# Shaping a minibinder for a plasmid stabilization protein

The target, a plasmid stabilization system protein from Gracilinema caldarium: MNRDIVWSLDASDEFVEIILYITEHSGNNVARTIYEKIIKKIENLVDFPAIGRKVPELESVGNTEYYEIIESPWRIIYRYTENEVYIVSIIDGRRNIEEILYKKIIKGKIW

The starting minibinder, 65 residues long: RLKFGEDGSPEEFEEFLDFLLDLAEESAYENGNYPFAEALLRRAYEIAKKRNPEALRLFLRRLRR

Predicted structure:
């Protein structure tokens, strides 16, 4: 049951940029609230890693190992084992997700 | 574009830095998210350095707490 949560460097960088953007546009308190919401959703994966759905854009190219949960508008992309939840990326779902994911595939960050 | 990488009030910048440092500490020690904490500190350093020498000195002083 007790899985470790491991953050990729990409996901960490992306999460930082999200927090900085919210801080600038909405202030410190809103940014802390969003941080806590995202962290809480990710922590829930320790016990319930199958609660997310397969990432449709990756499934369409044959990759069925990656899942997502959503804290709107952000898509939190992960994979998991018995021992670990690996946070791959946090992407603004309003962006061109397919392009972002293809770049990660080319760089070997996923697949 | 971040307003803290451009001229804003010193008080707003101090509050911004304090928030980022507090969040980095929390993420590392309460959530075990060391990559996020490091990335956050790196970005805070870059922002302070780009802003001016006084901002950088403030960042370094608070980092050593």
């Amino acid at each position: 049951m007790n899985r470790d949560i491991v953050w990729s460097l990409d996901a960490s960088d992306e999460f930082v940029e999200i927090i900085l953007y919210i801080t600038e546009h909405s202030g410190n308190n809103v940014a802390r609230t969003i941080y806590e919401k995202i962290i809480k959703k990710i922590e829930n994966l320790v016990d319930f890693p199958a609660i997310g759905r397969k990432v449709p854009e990756l499934e369409s190219v044959g990759n069925t190992e990656y899942y997502e949960i959503i804290e709107s508008p952000w898509r939190i992309i992960y994979r998991y084992t018995e021992n670990e939840v690996y946070i791959v990326s946090i992407i603004d779902g309003r962006r061109n997700i397919e392009e972002i994911l293809y770049k990660k595939i080319i760089k070997g960050k996923i697949w | 574009r971040l307003k803290f990488g451009e001229d804003g009030s010193p008080e707003e910048f101090e509050e911004f830095l304090d928030f980022l440092l507090d969040l980095a500490e929390e993420s590392a020690y309460e959530n075990g998210n060391y990559p996020f904490a490091e990335a956050l500190l790196r970005r805070a350093y870059e922002i302070a350095k780009k802003r001016n020498p006084e901002a950088l000195r403030l960042f370094l002083r608070r980092l050593r707490r």

The site was mostly helical. Target Phe15, Val16, Ile19, Leu20 and Tyr35 offered a hydrophobic surface, accompanied by charged residues and by Trp7 on a strand. The binder met it with two helices, the loop between them and its N-terminal loop.

All structures and effects here came from computational prediction, with nothing measured in a lab. Each variant was made from, and compared with, the best design so far, called the template.

## The helices and their connecting loop

Changing binder Ala39 to Ile moved predicted binding in neither direction, so the template stayed. On helix 2, alanine had only grazed target Ser12, Asp13 and Val16, whereas isoleucine packed against them. However, binder Arg42 lost its salt bridge to target Asp13, so gains and losses may have cancelled.

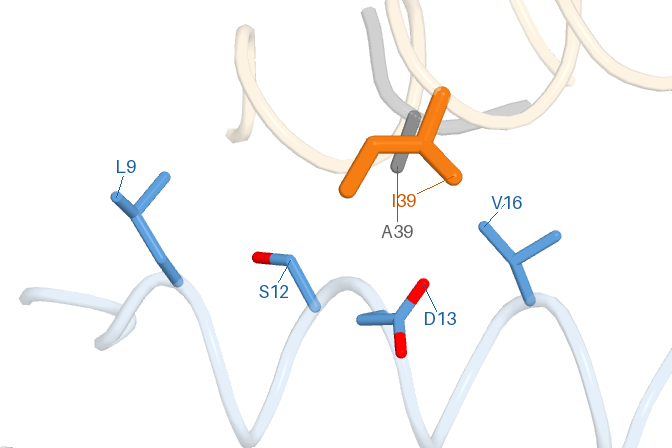
Binder Ala39 to Ile, with the old side chain gray, the new one orange, and target Leu9, Ser12, Asp13 and Val16 blue. Throughout, dashed lines are the polar contacts of just the one model drawn; the discussion ignores those that don't recur across predictions.

After binder Asn33 to Trp, predicted affinity was about the same. This loop position kept its contact with target Trp7 and also reached Ile5, Ile39 and Glu43. A lost hydrogen bond between binder Asn31 and target Tyr35 perhaps offset the extra packing. Asn33 remained.

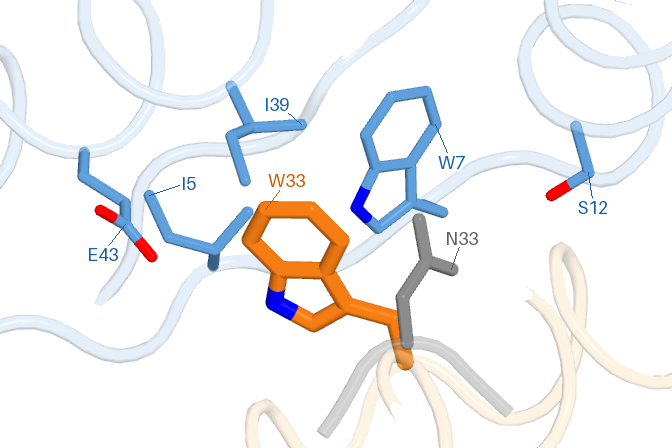
Binder Asn33 to Trp, with target Ile5, Trp7, Ile39 and Glu43.

In the screen, binder Ser27 to Leu was predicted to weaken binding greatly, and it was dropped. Serine on helix 1 had rested against target Tyr35. The variant could not be placed reliably on the target, possibly because leucine needed more room than the ring allowed.

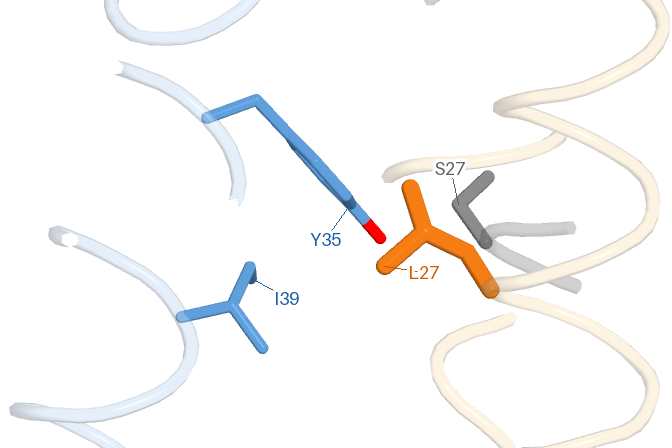
Binder Ser27 to Leu, with target Tyr35 and Ile39.

With binder Glu26 changed to Tyr, the target was expected to be held more tightly. The helix 1 glutamate had formed a salt bridge with target Arg32 but also sat near the like charge of Glu36. Tyrosine gave up the bridge, packed against target Tyr35 and Glu36, and hydrogen-bonded to the latter. Replacing repulsion with favorable contact probably helped, and this variant became the template.

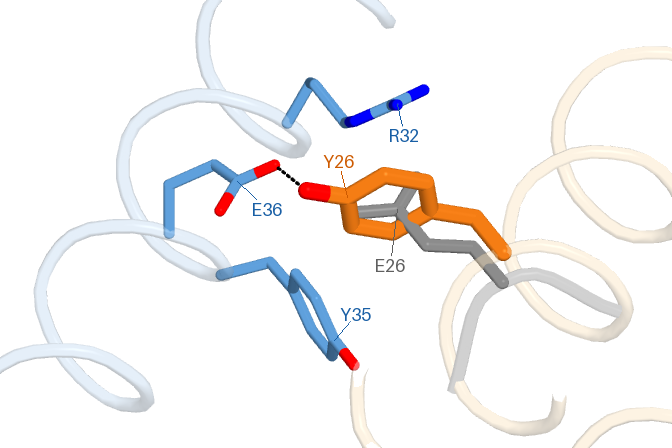
Binder Glu26 to Tyr, with target Arg32, Tyr35 and Glu36.

Made again on this template, the binder Asn33 to Trp variant was predicted to lose much of its affinity and was discarded. Tryptophan again reached beyond target Trp7 to Ile5 and Ile39, but binder Tyr26 lost its hydrogen bond, and binder Lys3 let go of target Glu24. A substitution tolerated in one background apparently disturbed the fit in another.

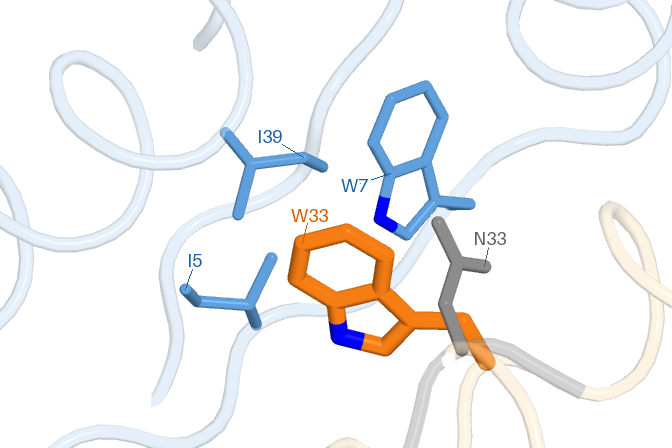
Binder Asn33 to Trp, with target Ile5, Trp7 and Ile39.

## The N-terminal loop and the helical faces

For binder Phe4 to Trp together with Asn33 to Arg, the direction of predicted binding was downward. Position 4 kept target Glu24 but lost Thr23, while arginine left target Trp7 without finding a steady partner. The hydrogen bonds from binder Tyr26 and Asn31 also disappeared. Either substitution could have been responsible, and neither was kept.

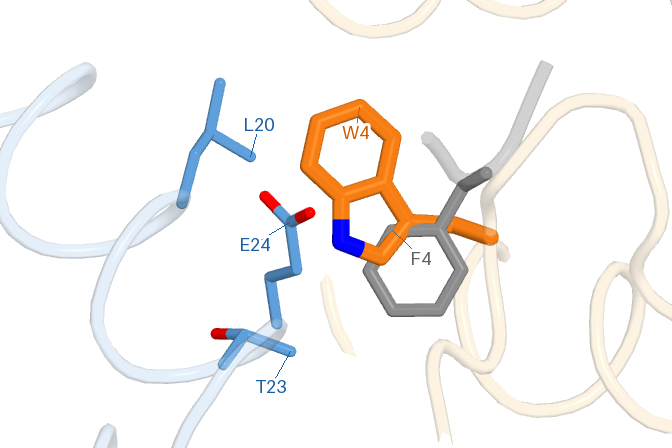
Binder Phe4 to Trp, with target Leu20, Thr23 and Glu24.

After binder Arg1 to Glu and Glu25 to Lys, computed affinity was higher, and both entered the template. Arg1 had only brushed target Glu24, Glu1 had no steady partner, and position 25 on helix 1 had none before or after. The contacts did not explain this gain.

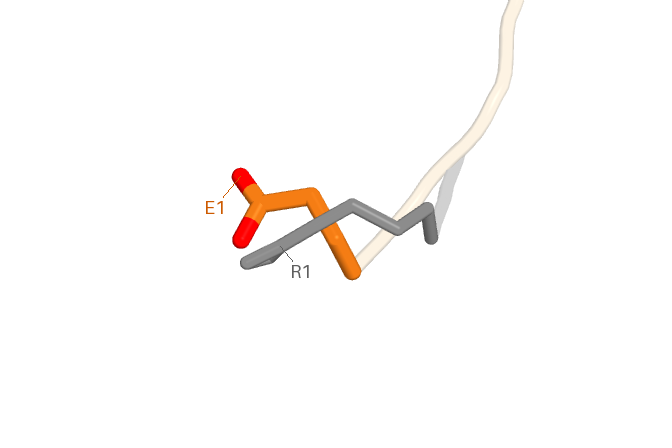
Binder Arg1 to Glu, with no target residue near enough to draw.

Binder Arg43 to Pro was predicted to weaken binding severely, so arginine stayed. It had lain against target Val16 and Leu20 and formed a salt bridge with Glu17. Proline carries no charge and lacks the backbone hydrogen that a helix needs, which may explain why no dependable binding arrangement emerged.

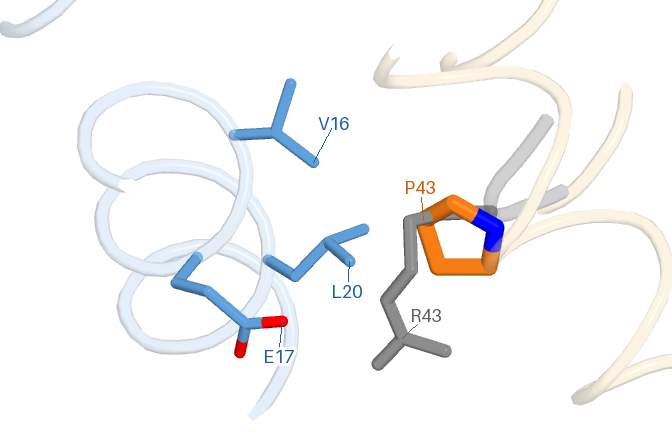
Binder Arg43 to Pro, with target Val16, Glu17 and Leu20.

With binder Leu2 changed to Ile, the modelled hold on the target was about equally tight, and the template was unchanged. Leucine had packed against target Leu20, while isoleucine merely skimmed Glu24, suggesting that this packing contributed little.

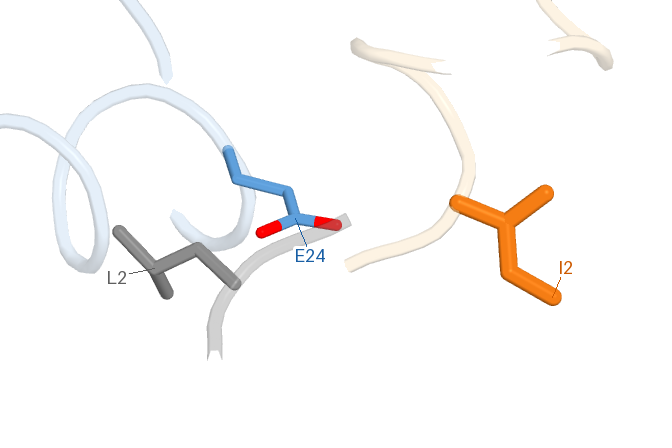
Binder Leu2 to Ile near target Glu24, with the old binder laid onto the new pose.

The variant combining binder Pro35 to Leu and Ile47 to Trp, both on helix 2, suffered a large predicted loss of affinity and was set aside. Position 35 traded target Trp7 for Leu9, and position 47 went from a faint touch on target Leu20 to no steady contact. Losing proline's fit against the Trp7 ring may have mattered, though it was not tested alone.

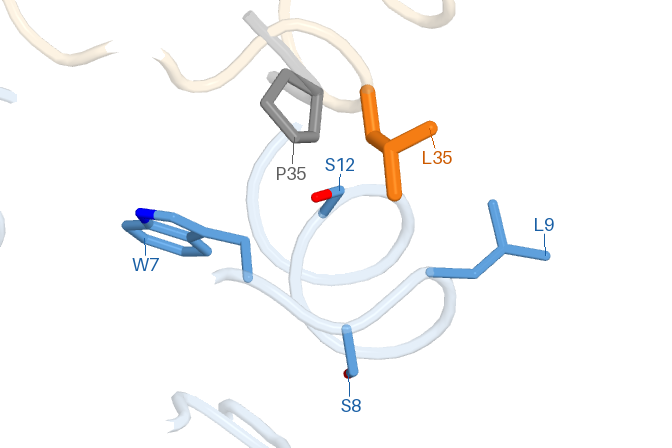
Binder Pro35 to Leu, with target Trp7, Ser8, Leu9 and Ser12.

Binder Phe4 to Asn shifted predicted binding neither up nor down. Asparagine still lay against target Glu24 and added a hydrogen bond between their backbones, but binder Glu6 came near that same acidic residue, and binder Leu2 left target Leu20. The aromatic ring seemed dispensable, although the template retained it.

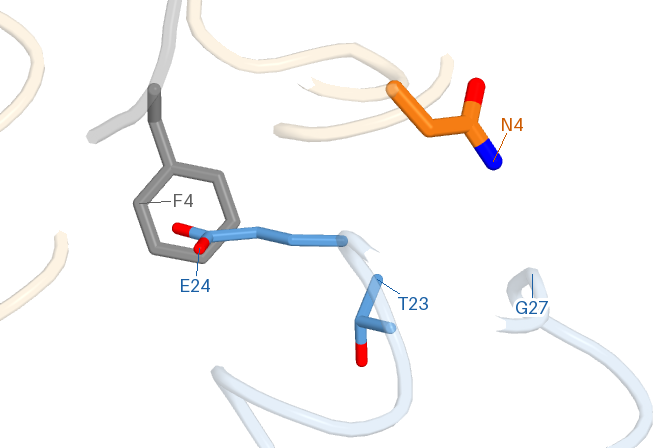
Binder Phe4 to Asn near target Thr23, Glu24 and Gly27, with the old binder laid onto the new pose.

## The hydrophobic patch and target Tyr35

After binder Leu20 to Asp and Ala39 to Asp, predicted affinity was far lower, with no trustworthy placement of the binder. Binder Leu20 had packed against the target's own Leu20, and Ala39 had sat near target Asp13 and Val16. Burying a charge and pairing two acids were both plausible costs. Neither substitution was carried forward.

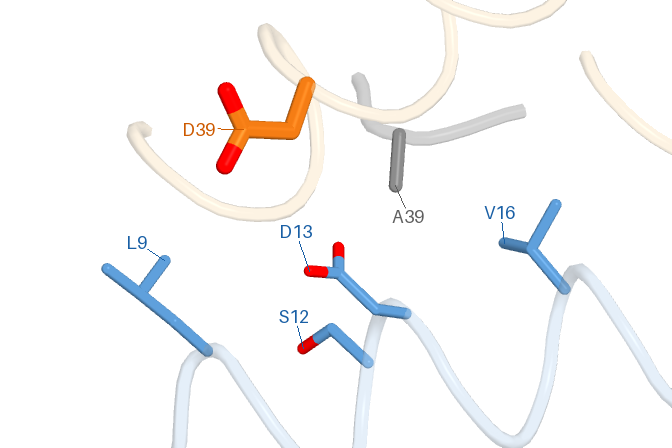
Binder Ala39 to Asp, with target Leu9, Ser12, Asp13 and Val16.

In the screen, binder Ser27 to Ala with Asn31 to Thr was predicted to strengthen binding, and the pair joined the template. Alanine stayed against target Tyr35, while threonine kept asparagine's hydrogen bond to that residue and added packing. Binder Asn33 also gained a hydrogen bond to it. Together, these compact helix 1 side chains seemed to enclose the tyrosine more snugly.

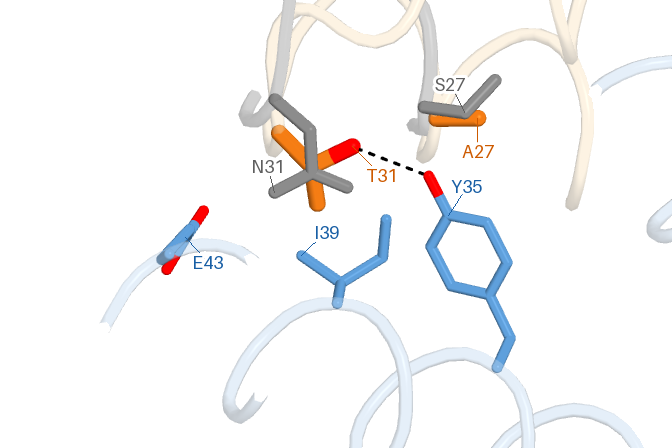
Binder Ser27 to Ala and Asn31 to Thr, with target Tyr35, Ile39 and Glu43.

With binder Thr31 changed to Pro, the target was expected to be held far more weakly, so threonine remained. Proline lost both the hydrogen bond and the packing with target Tyr35, and binder Asn33 slipped off target Trp7. Distortion at the end of helix 1 may have spread into the loop.

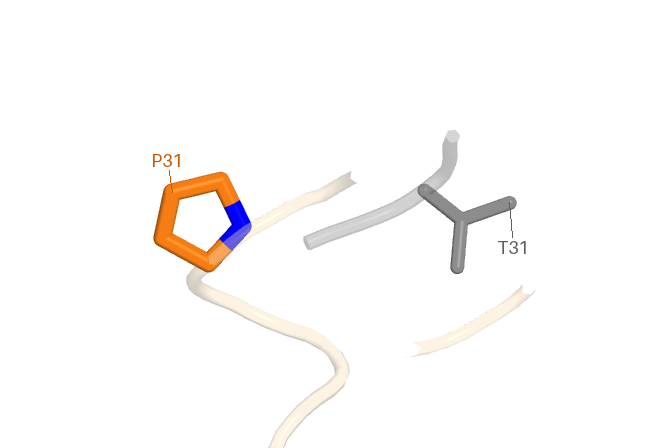
Binder Thr31 to Pro, with the old binder laid onto the new pose and no target residue near enough to draw.

The variant with binder Leu23 to Tyr and Leu40 to Ile was predicted to lose a great deal of affinity and was not kept. Position 23 on helix 1 moved from target Tyr35 to Ile19 and Arg32, while position 40 on helix 2 stayed on Val16. Binder Lys3 and Phe16 also lost contacts. The bulkier tyrosine may have shifted the fit, but isoleucine could not be cleared of blame.

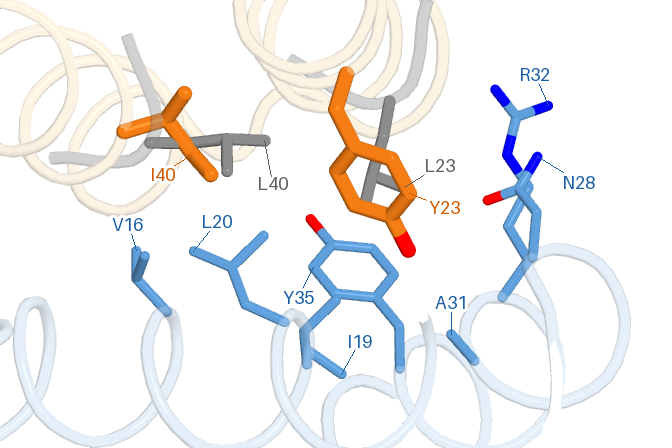
Binder Leu23 to Tyr and Leu40 to Ile, with target Val16, Ile19, Arg32 and Tyr35.

Binder Phe19 to Ser plus Phe36 to Thr sent predicted binding steeply downward. Phe19 on helix 1 had covered target Thr23, Asn28 and Ala31, but serine reached only Asn28, with a hydrogen bond. Phe36 on helix 2 had spanned target Phe15, Val16, Ile19 and Tyr35, but threonine kept only Phe15. The small polar side chains probably left too much hydrophobic surface uncovered, and both rings stayed in the template.

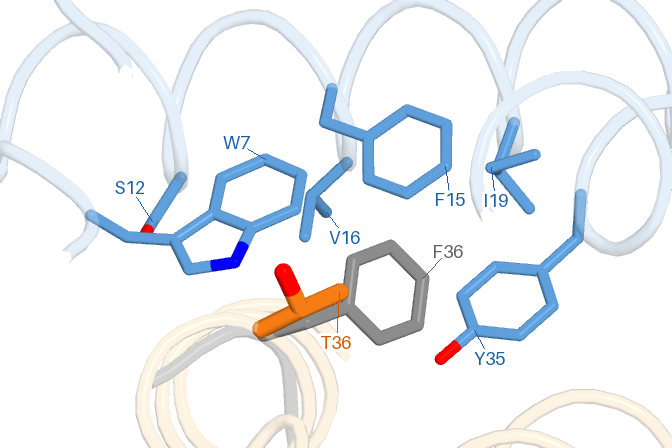
Binder Phe36 to Thr, with target Phe15, Val16, Ile19 and Tyr35.

After binder Thr31 to His and Leu40 to Met, computed affinity was lower, and the template stood. Histidine preserved the hydrogen bond and packing with target Tyr35 and added Ile39, while methionine kept target Val16 and added Ile19. These extra contacts left the decline unexplained.

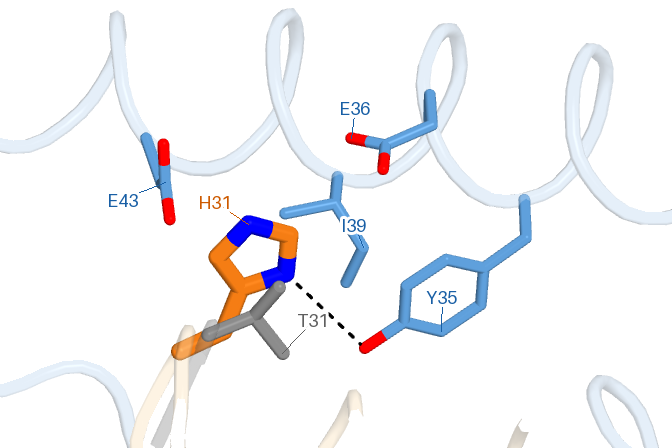
Binder Thr31 to His, with target Tyr35, Glu36, Ile39 and Glu43.

## The whole interface

The best design carried Arg1 to Glu, Glu25 to Lys, Glu26 to Tyr, Ser27 to Ala and Asn31 to Thr. It was predicted to bind far better than the starting design, with a confidently modelled interface.

Its sequence: ELKFGEDGSPEEFEEFLDFLLDLAKYAAYETGNYPFAEALLRRAYEIAKKRNPEALRLFLRRLRR

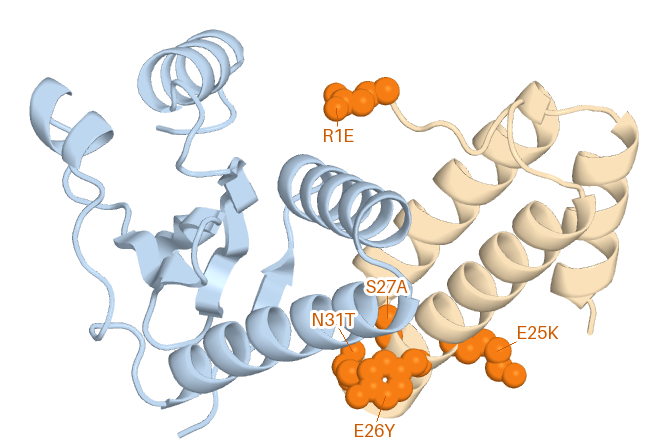
The final complex, with the target pale blue, the binder pale orange, and side chains that differ from the start as orange spheres.

The predictions favored a hydrophobic core of binder Phe16, Phe19, Leu20, Leu23, Phe36 and Leu40, although the evidence came from contacts and paired substitutions. Around it, binder Arg42 and Arg43 matched target Asp13 and Glu17, binder Asn33 and Pro35 rested on target Trp7, and the backbone of binder Lys3 held target Glu24.

Near target Tyr35, they favored a tyrosine at binder position 26 that could hydrogen-bond to target Glu36, a small residue at 27 and a compact hydrogen-bonding residue at 31. Binder Glu1 and Lys25 were favored as a pair, for no visible reason. The predictions argued against proline at binder positions 31 or 43, bulk at 27, acidic or small polar residues in the core, and tryptophan at 33 once Tyr26 was present. Larger side chains that simply touched more of the target were not enough to improve predicted binding.